Interviewer: How does a minibinder grip a helical surface where hydrophobic side chains sit among charged ones? The target is the response regulator YesN from Bacillales, possibly just one domain.

Target sequence: MIKLLIVDDEQIERDAMKAILQRSFPQLIIELAKNGKIAIEKSQVFKPDVMLMDIKMPGMSGLEAIERISEDSSNIKFIMVTAYDSYDYARSAIKLGVRDYLLKPSKLSEIKEIVGKVLNEIEIERSKMNQFTN

Starting binder sequence: MSERERRRERLEKELYDLEWDILLFKIKIDILIQYYRATLRAMARKGYDNPELVKKKESIERKLRTTKEKLKKAQERYREVLRKLAQ

In silico complex, binder last:
Amino acid sequence: MIKLLIVDDEQIERDAMKAILQRSFPQLIIELAKNGKIAIEKSQVFKPDVMLMDIKMPGMSGLEAIERISEDSSNIKFIMVTAYDSYDYARSAIKLGVRDYLLKPSKLSEIKEIVGKVLNEIEIERSKMNQFTN
Amino acid sequence: MSERERRRERLEKELYDLEWDILLFKIKIDILIQYYRATLRAMARKGYDNPELVKKKESIERKLRTTKEKLKKAQERYREVLRKLAQ
């Protein structure tokens, strides 16, 4: 029901994260993107509700991808995943409106907690919208 | 809160984090085994001396060894934390 896009340049990391998130949140529809260009394409085609984004990728960074996707889509919730604590990346992410789901999720338990929080927020938002249409 | 209570809370959180890390490493090992089998099947079709497939096979073998080592270390730490909580 909720669509999530995983963006990471390493196949094993993409496949492993999909497996764990699908197990933890069976309601997710999960697709994968191996780079920022594919993430931009899928933002228009798959239309994810949530993107789990690696900051450091060859070529186009996760921040560049978010910036370009955000120009066309205002409803996507971004979660950035990094073991790397970069002051410049944190400042840039805040300016782009990325939520507090950034930086220092260095453990799977933290990533799972952040994803769960974001999914709950989406479900609450959708429940309120349905009340207005019924 | 006492120092004993704070120590116990830190150990319990570490145990929780380790359980998830252990699960992740096991999942990665399962996936890497699938990649390995797929690579062997491709080698059966294209030749076992195909340089791209040999390189891919060796890369998977390295990642398996590394991930198994990480799993072993996490399981050892898990047991150590359990022993400390039993004190």

Designer: The binder's first helix lies across target I12, A16, I20 and L108, bordered by charges such as target E13, D15 and R23. All structures and outcomes here are computed, not measured. Each candidate makes changes to the template, the best binder so far.

Interviewer: Binder I31 touches target I12, D15 and A16. Would I31→F bind any differently?

Designer: Yes, more strongly in the prediction, so it becomes the template. The ring keeps those contacts and reaches target A19, probably covering more of the surface left open by the small alanines.

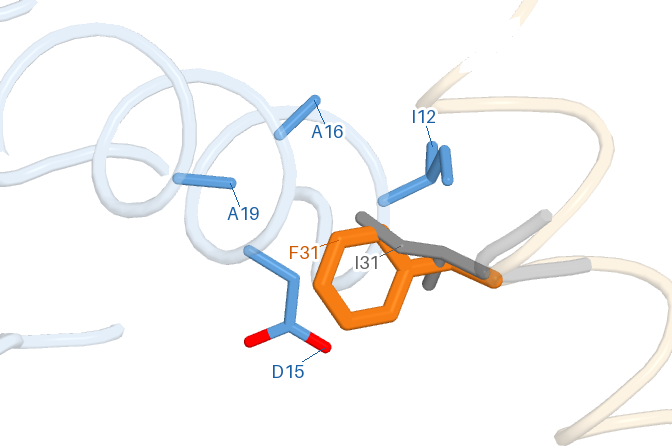
I31→F beside target I12, D15, A16 and A19, with the old side chain gray, the new orange and target residues blue. These views use one predicted model apiece and draw its polar contacts as dashes; a bond that most other predictions lack is treated as absent in the text.

Interviewer: F31 covers that patch, while binder Y35 touches target Q11 and I12 and hydrogen-bonds to D15. Would F31→K + Y35→F be preferred?

Designer: No, the template is predicted to bind far better. The candidate has no reliable pose. Charge on a hydrophobic patch or the missing hydroxyl could be responsible.

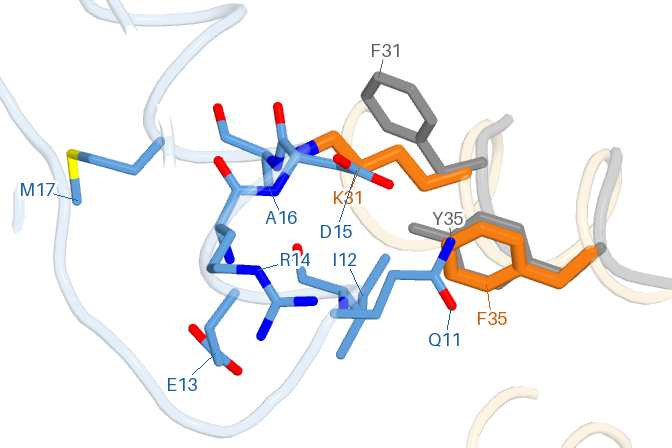
F31→K + Y35→F overlaid on the template pose, near target Q11, I12, D15 and A16.

Interviewer: Consider Y16→W + F31→Y, where Y16 rests on target S109 and F31 on the alanine patch. Does that raise, lower or preserve binding?

Designer: It sharply lowers predicted binding, leaving the placement uncertain. Burying a hydroxyl at 31 may be costly, though the bulkier tryptophan could also matter.

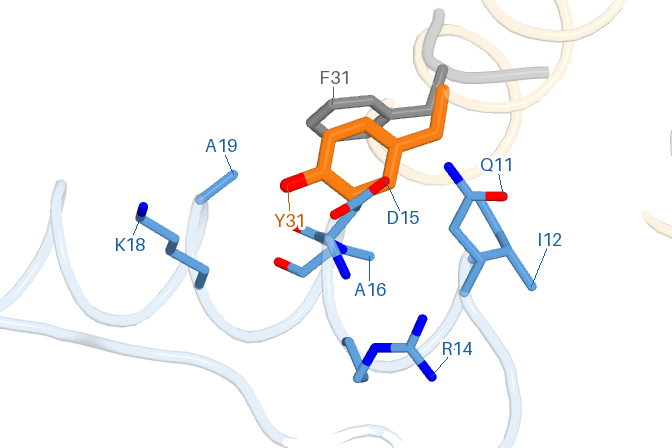
F31→Y overlaid on the template pose, near target I12, D15, A16 and A19.

Interviewer: Would Y16→R + F31→I + Y35→Q bind differently? These residues meet target S109, the alanine patch and D15, respectively.

Designer: Yes, far more weakly in the model, with no settled pose. Isoleucine at 31 is tolerated in the starting binder, so suspicion falls mainly on the two lost tyrosines.

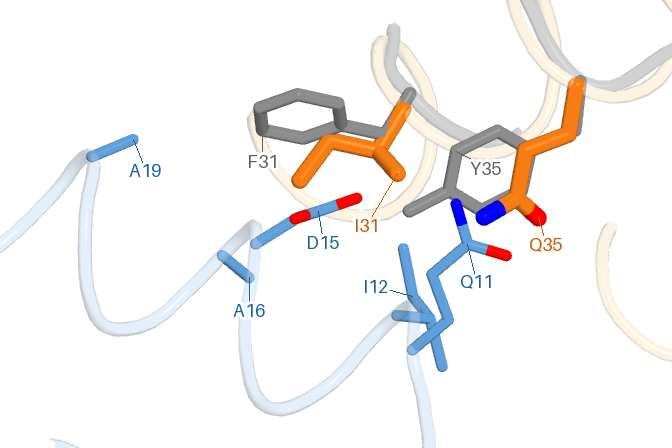
F31→I + Y35→Q overlaid on the template pose, near target Q11, I12, D15 and A16.

Interviewer: Binder D17 pairs with target K107 and hydrogen-bonds to S109, while L24 touches target L108 and I27 touches target A16 and I20. Would D17→E + L24→Q + I27→T be favored?

Designer: No, the prediction strongly favors the template, and no dependable complex emerges. Making two hydrophobic contacts polar probably hurts, although the longer acid may contribute.

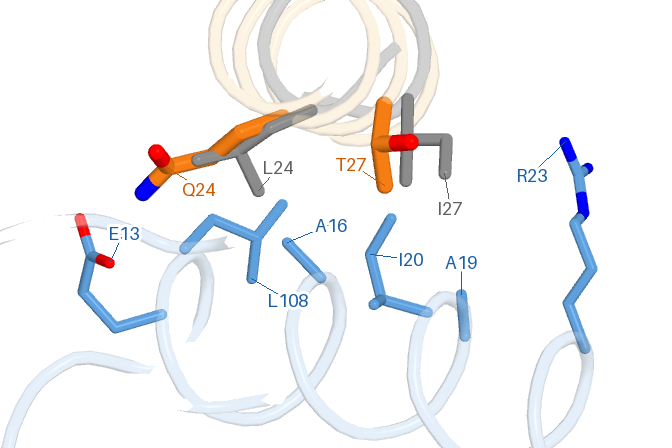
L24→Q + I27→T overlaid on the template pose, near target A16, I20 and L108.

Interviewer: Take F31→H alone, replacing the ring over target I12, D15, A16 and A19. What happens to binding?

Designer: It is predicted to fall steeply, with no convincing pose. Since isoleucine and phenylalanine both fit, this position seems to need a nonpolar side chain more than a ring.

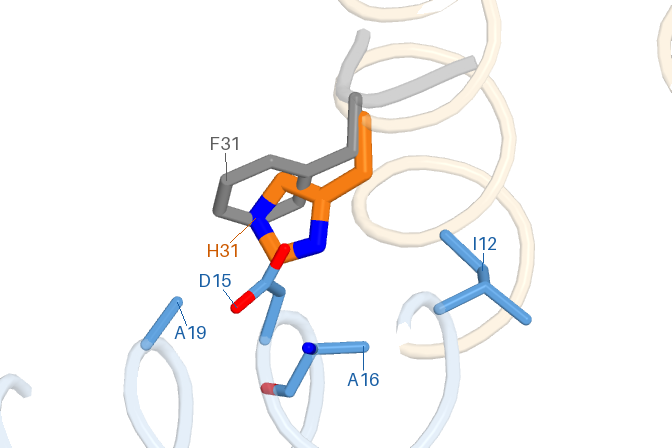
F31→H overlaid on the template pose, near target I12, D15, A16 and A19.

Interviewer: Binder L24 touches target L108, and E58 on the second helix has no steady target contact. Would L24→F + E58→A make a difference?

Designer: Yes, modelled binding is stronger, and both changes enter the template. F24 keeps target L108 and adds A16, M17 and I20, while A58 stays out of contact. Fuller hydrophobic packing is the likely reason, though the pair doesn't isolate it.

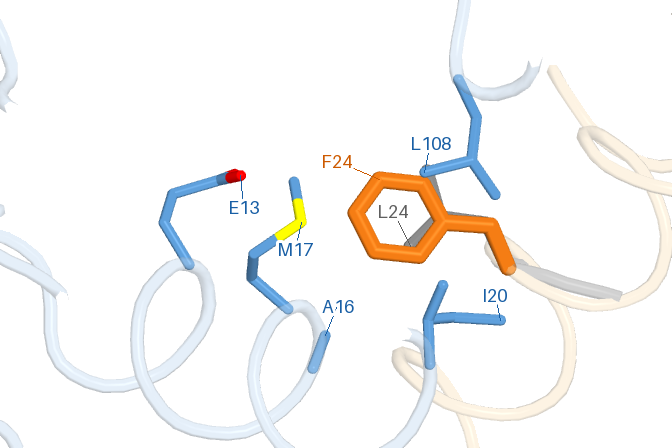
L24→F beside target A16, M17, I20 and L108.

Interviewer: Binder K56, also on the second helix, makes no regular contact with the target. Would K56→R be preferred?

Designer: No, the template is expected to bind far better. The pose becomes uncertain despite the conserved charge, and the contacts don't explain why.

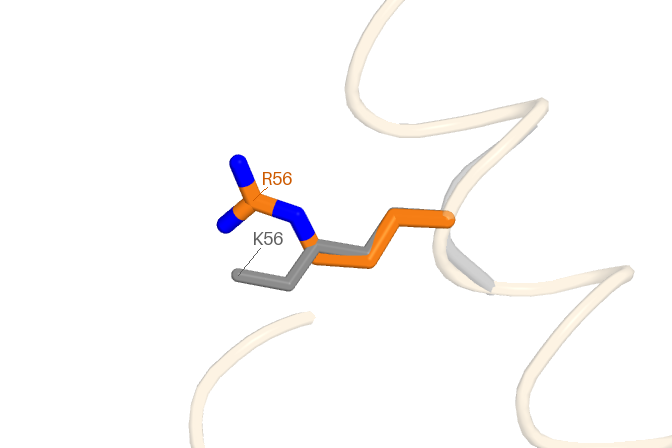
K56→R overlaid on the template pose, with no target residue close enough to draw.

Interviewer: Consider W20→Q + I27→L + K28→Y. W20 touches target I20, L108 and K112, I27 touches target A16 and I20, and K28 touches target I12 and A16 and pairs with E13. Which way does binding go?

Designer: Far down in the prediction, without a credible pose. Losing a broad ring and a salt bridge could explain it, as could reshaping position 27.

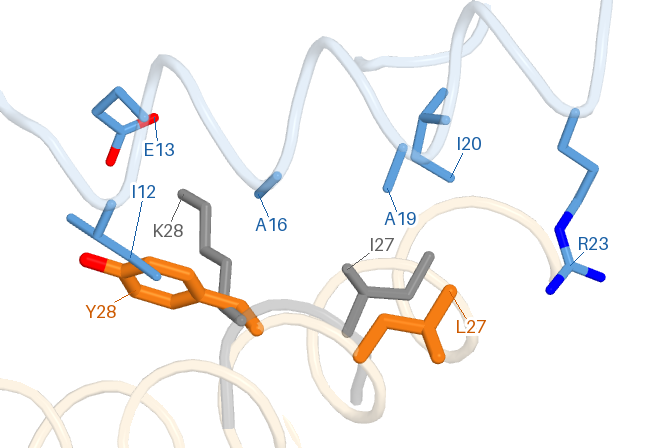
I27→L + K28→Y overlaid on the template pose, near target I12, E13, A16 and I20.

Interviewer: Binder K13 grazes target S109 and E113, D21 grazes target L108, and L32 rests on target I12. Would K13→R + D21→V + L32→N alter binding?

Designer: Yes, computed binding is much weaker, with no clear placement. A polar asparagine against target I12 is one suspect among the three.

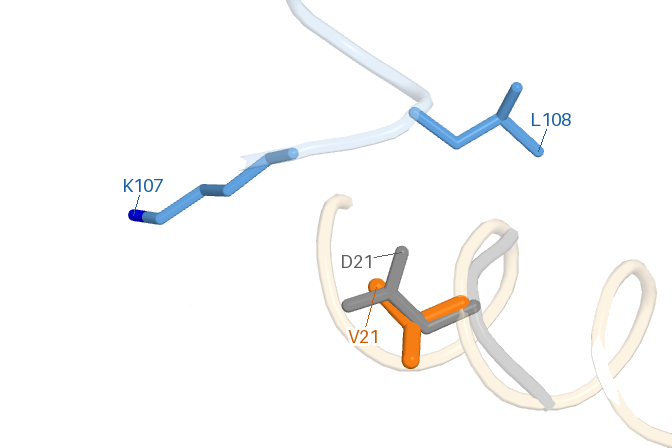
D21→V overlaid on the template pose, near target K107 and L108.

Interviewer: Binder Y48 sits in a loop without lasting target contact. Would Y48→W be preferred?

Designer: No, neither is predicted to bind appreciably better, so the template stays. Tryptophan also finds no partner, which probably explains the tie.

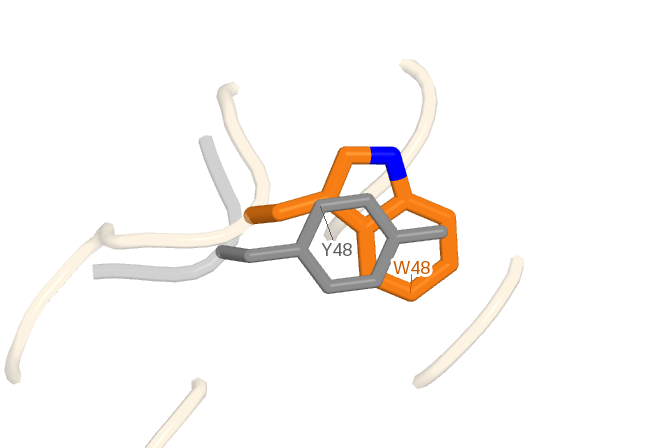
Y48→W, with no target residue close enough to draw.

Interviewer: Consider T66→S, at a second-helix position with no steady target contact. Does binding rise, fall or hold?

Designer: It roughly holds in the model, and T66 stays. Serine is likewise out of contact, so the lost methyl group apparently matters little.

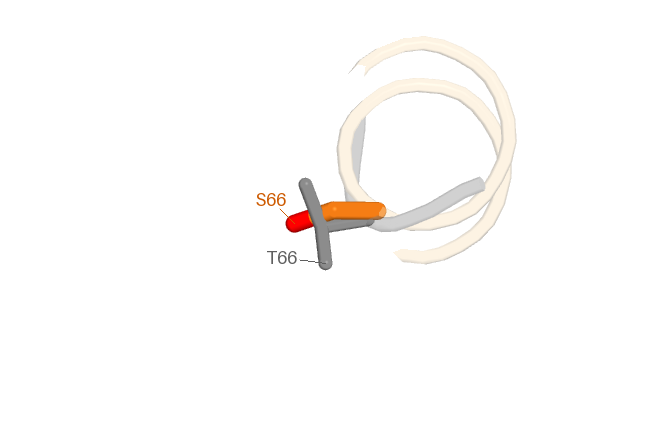
T66→S, with no target residue near enough to show.

Interviewer: Would D17→Y + F24→D + Y35→K bind differently? D17 pairs with target K107, F24 lies among target A16, M17, I20 and L108, and Y35 bonds to target D15.

Designer: Yes, far more weakly by prediction, with no trustworthy pose. An acid among hydrophobic groups looks costly, but two polar interactions are disturbed as well.

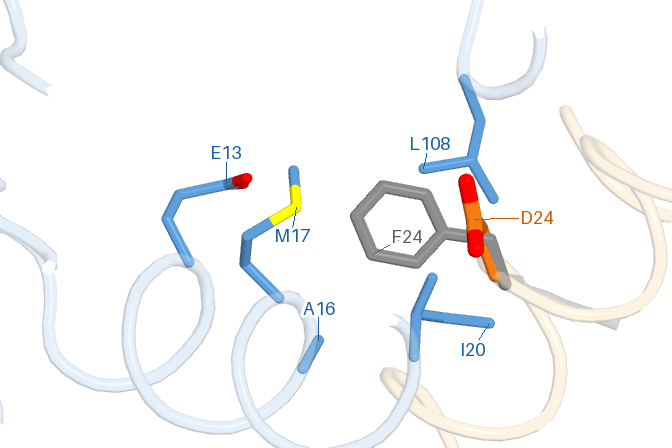
F24→D overlaid on the template pose, near target A16, M17, I20 and L108.

Interviewer: Binder L32 touches target I12, while Q34 and E69 have no steady partners on the target. Would L32→A + Q34→M + E69→A be favored?

Designer: Yes, it is predicted to bind better, and all three carry forward. A32 still touches target I12, and the other two remain out of contact. Binder W20 gains target R23 and S24, while binder D17 loses its K107 salt bridge and packs against target S109, which binder Y16 leaves. The helix may settle differently, but no single change can take the credit.

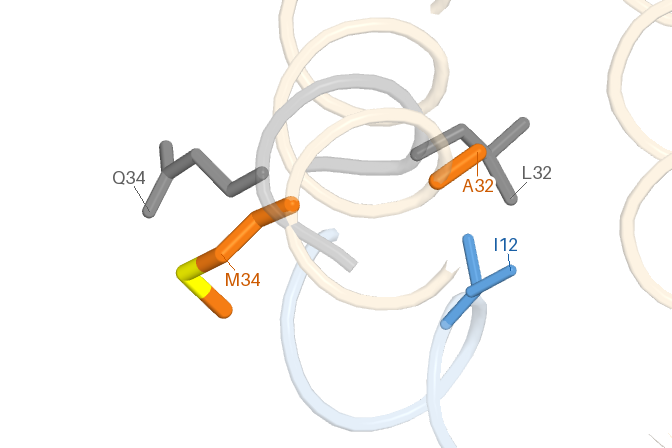
L32→A + Q34→M, with target I12.

Interviewer: Consider L23→W + I27→L. L23 touches target I20 and R23, and I27 now touches target A16 and A19. What is the effect?

Designer: Predicted binding drops sharply. W23 gains no partners, L27 keeps only target A16, binder W20 loses target R23 and S24, and binder D17 stops packing on target S109. Extra bulk or altered branching may unseat the helix.

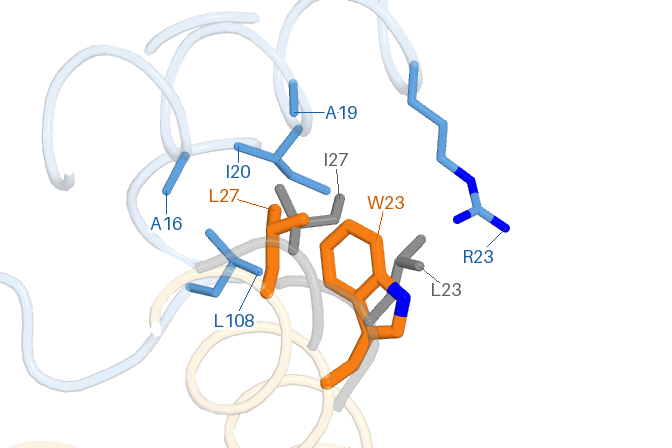
L23→W + I27→L beside target A16, A19, I20 and R23.

Interviewer: Binder Y35 hydrogen-bonds to target Q11 and D15 and lies against Q11 and I12. Would Y35→Q alone change binding?

Designer: Yes, it is modelled as far weaker, without a reliable pose. Glutamine can hydrogen-bond too, so tyrosine's reach and ring packing probably matter. This loss may also help explain the earlier candidates that replace Y35.

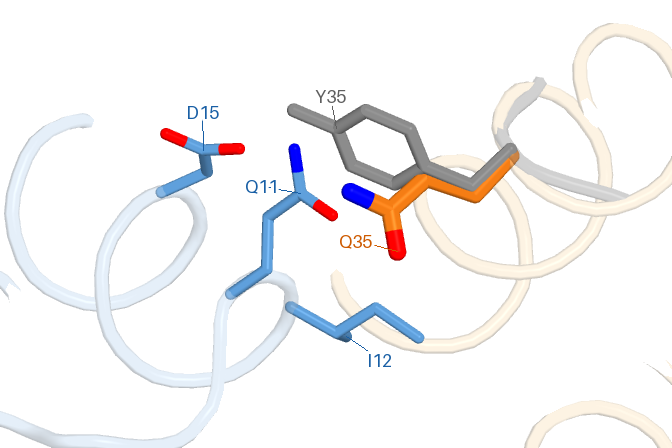
Y35→Q overlaid on the template pose, near target Q11, I12 and D15.

Interviewer: Binder W20 touches target I20, R23, S24 and K112. Binder A32 and K63 both touch target I12, and K63 pairs with target E10 and E13. Would W20→S + A32→Y + K63→F be preferred?

Designer: No, the template is far ahead in predicted binding, and the candidate's placement is uncertain. Lost tryptophan packing, lost salt bridges and crowding at target I12 are all plausible causes.

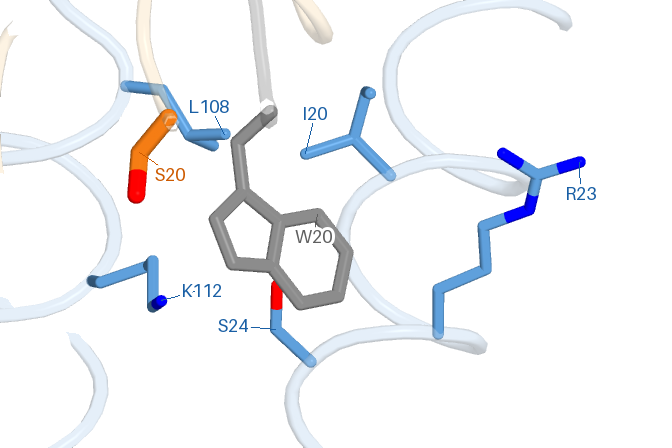
W20→S beside target I20, R23, S24, L108 and K112.

Interviewer: Consider F24→L, replacing the ring against target A16, M17, I20 and L108. Does it raise, lower or preserve binding?

Designer: It lowers predicted binding, so F24 stays. Leucine misses target M17, and binder W20 loses target R23 and S24, although binder D17 regains its bonds to target K107 and S109. This supports the idea that the ring fills the site better.

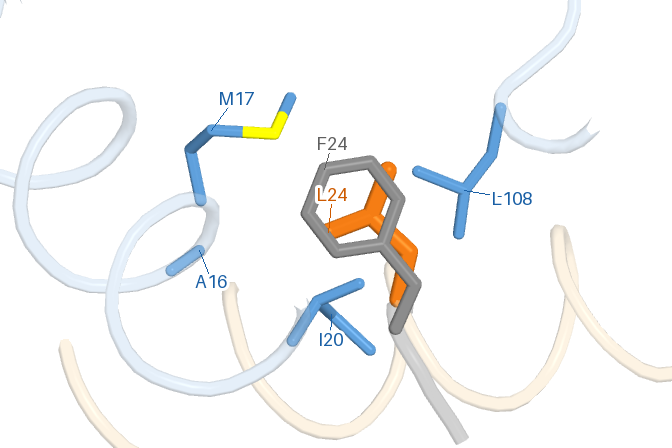
F24→L beside target A16, M17, I20 and L108.

Interviewer: Which design is best overall?

Designer: The template carrying L24→F + I31→F + L32→A + Q34→M + E58→A + E69→A. It is predicted to bind far better than the starting binder, with a confidently modelled interface.

Final binder sequence: MSERERRRERLEKELYDLEWDILFFKIKIDFAIMYYRATLRAMARKGYDNPELVKKKASIERKLRTTKAKLKKAQERYREVLRKLAQ

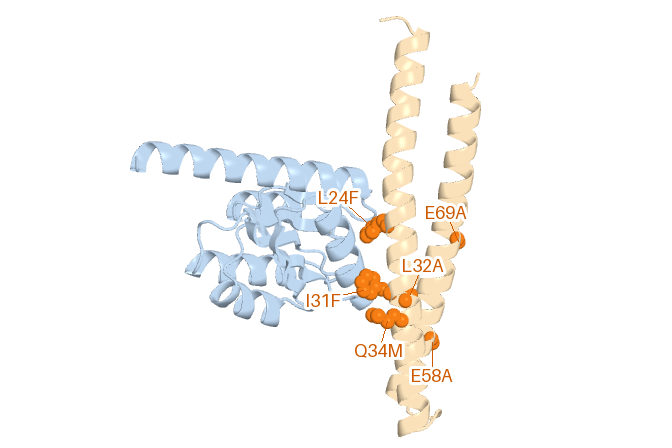
The final complex, with the target pale blue, the binder pale orange and side chains that differ from the start as orange spheres.

Interviewer: What does this target want from a binder?

Designer: The predictions favor a hydrophobic stripe with polar contacts along its edge. Single changes support phenylalanine at binder 24 against target A16, M17, I20 and L108, phenylalanine at 31 over target D15 and A16, and tyrosine at 35 bonding to target Q11 and D15.

With less direct evidence, they favor keeping binder W20, L23 and I27 along the target helix from A16 to S24, and binder K28 and K63 facing target E13, with K63 also reaching target E10. Alanine suffices at binder 32, and the salt bridge to target K107 appears dispensable.

They argue against polar or charged groups within the stripe, giving up Y35, and pairing tryptophan at 23 with leucine at 27. Even away from the interface, K56→R shows that a conservative change can upset the prediction.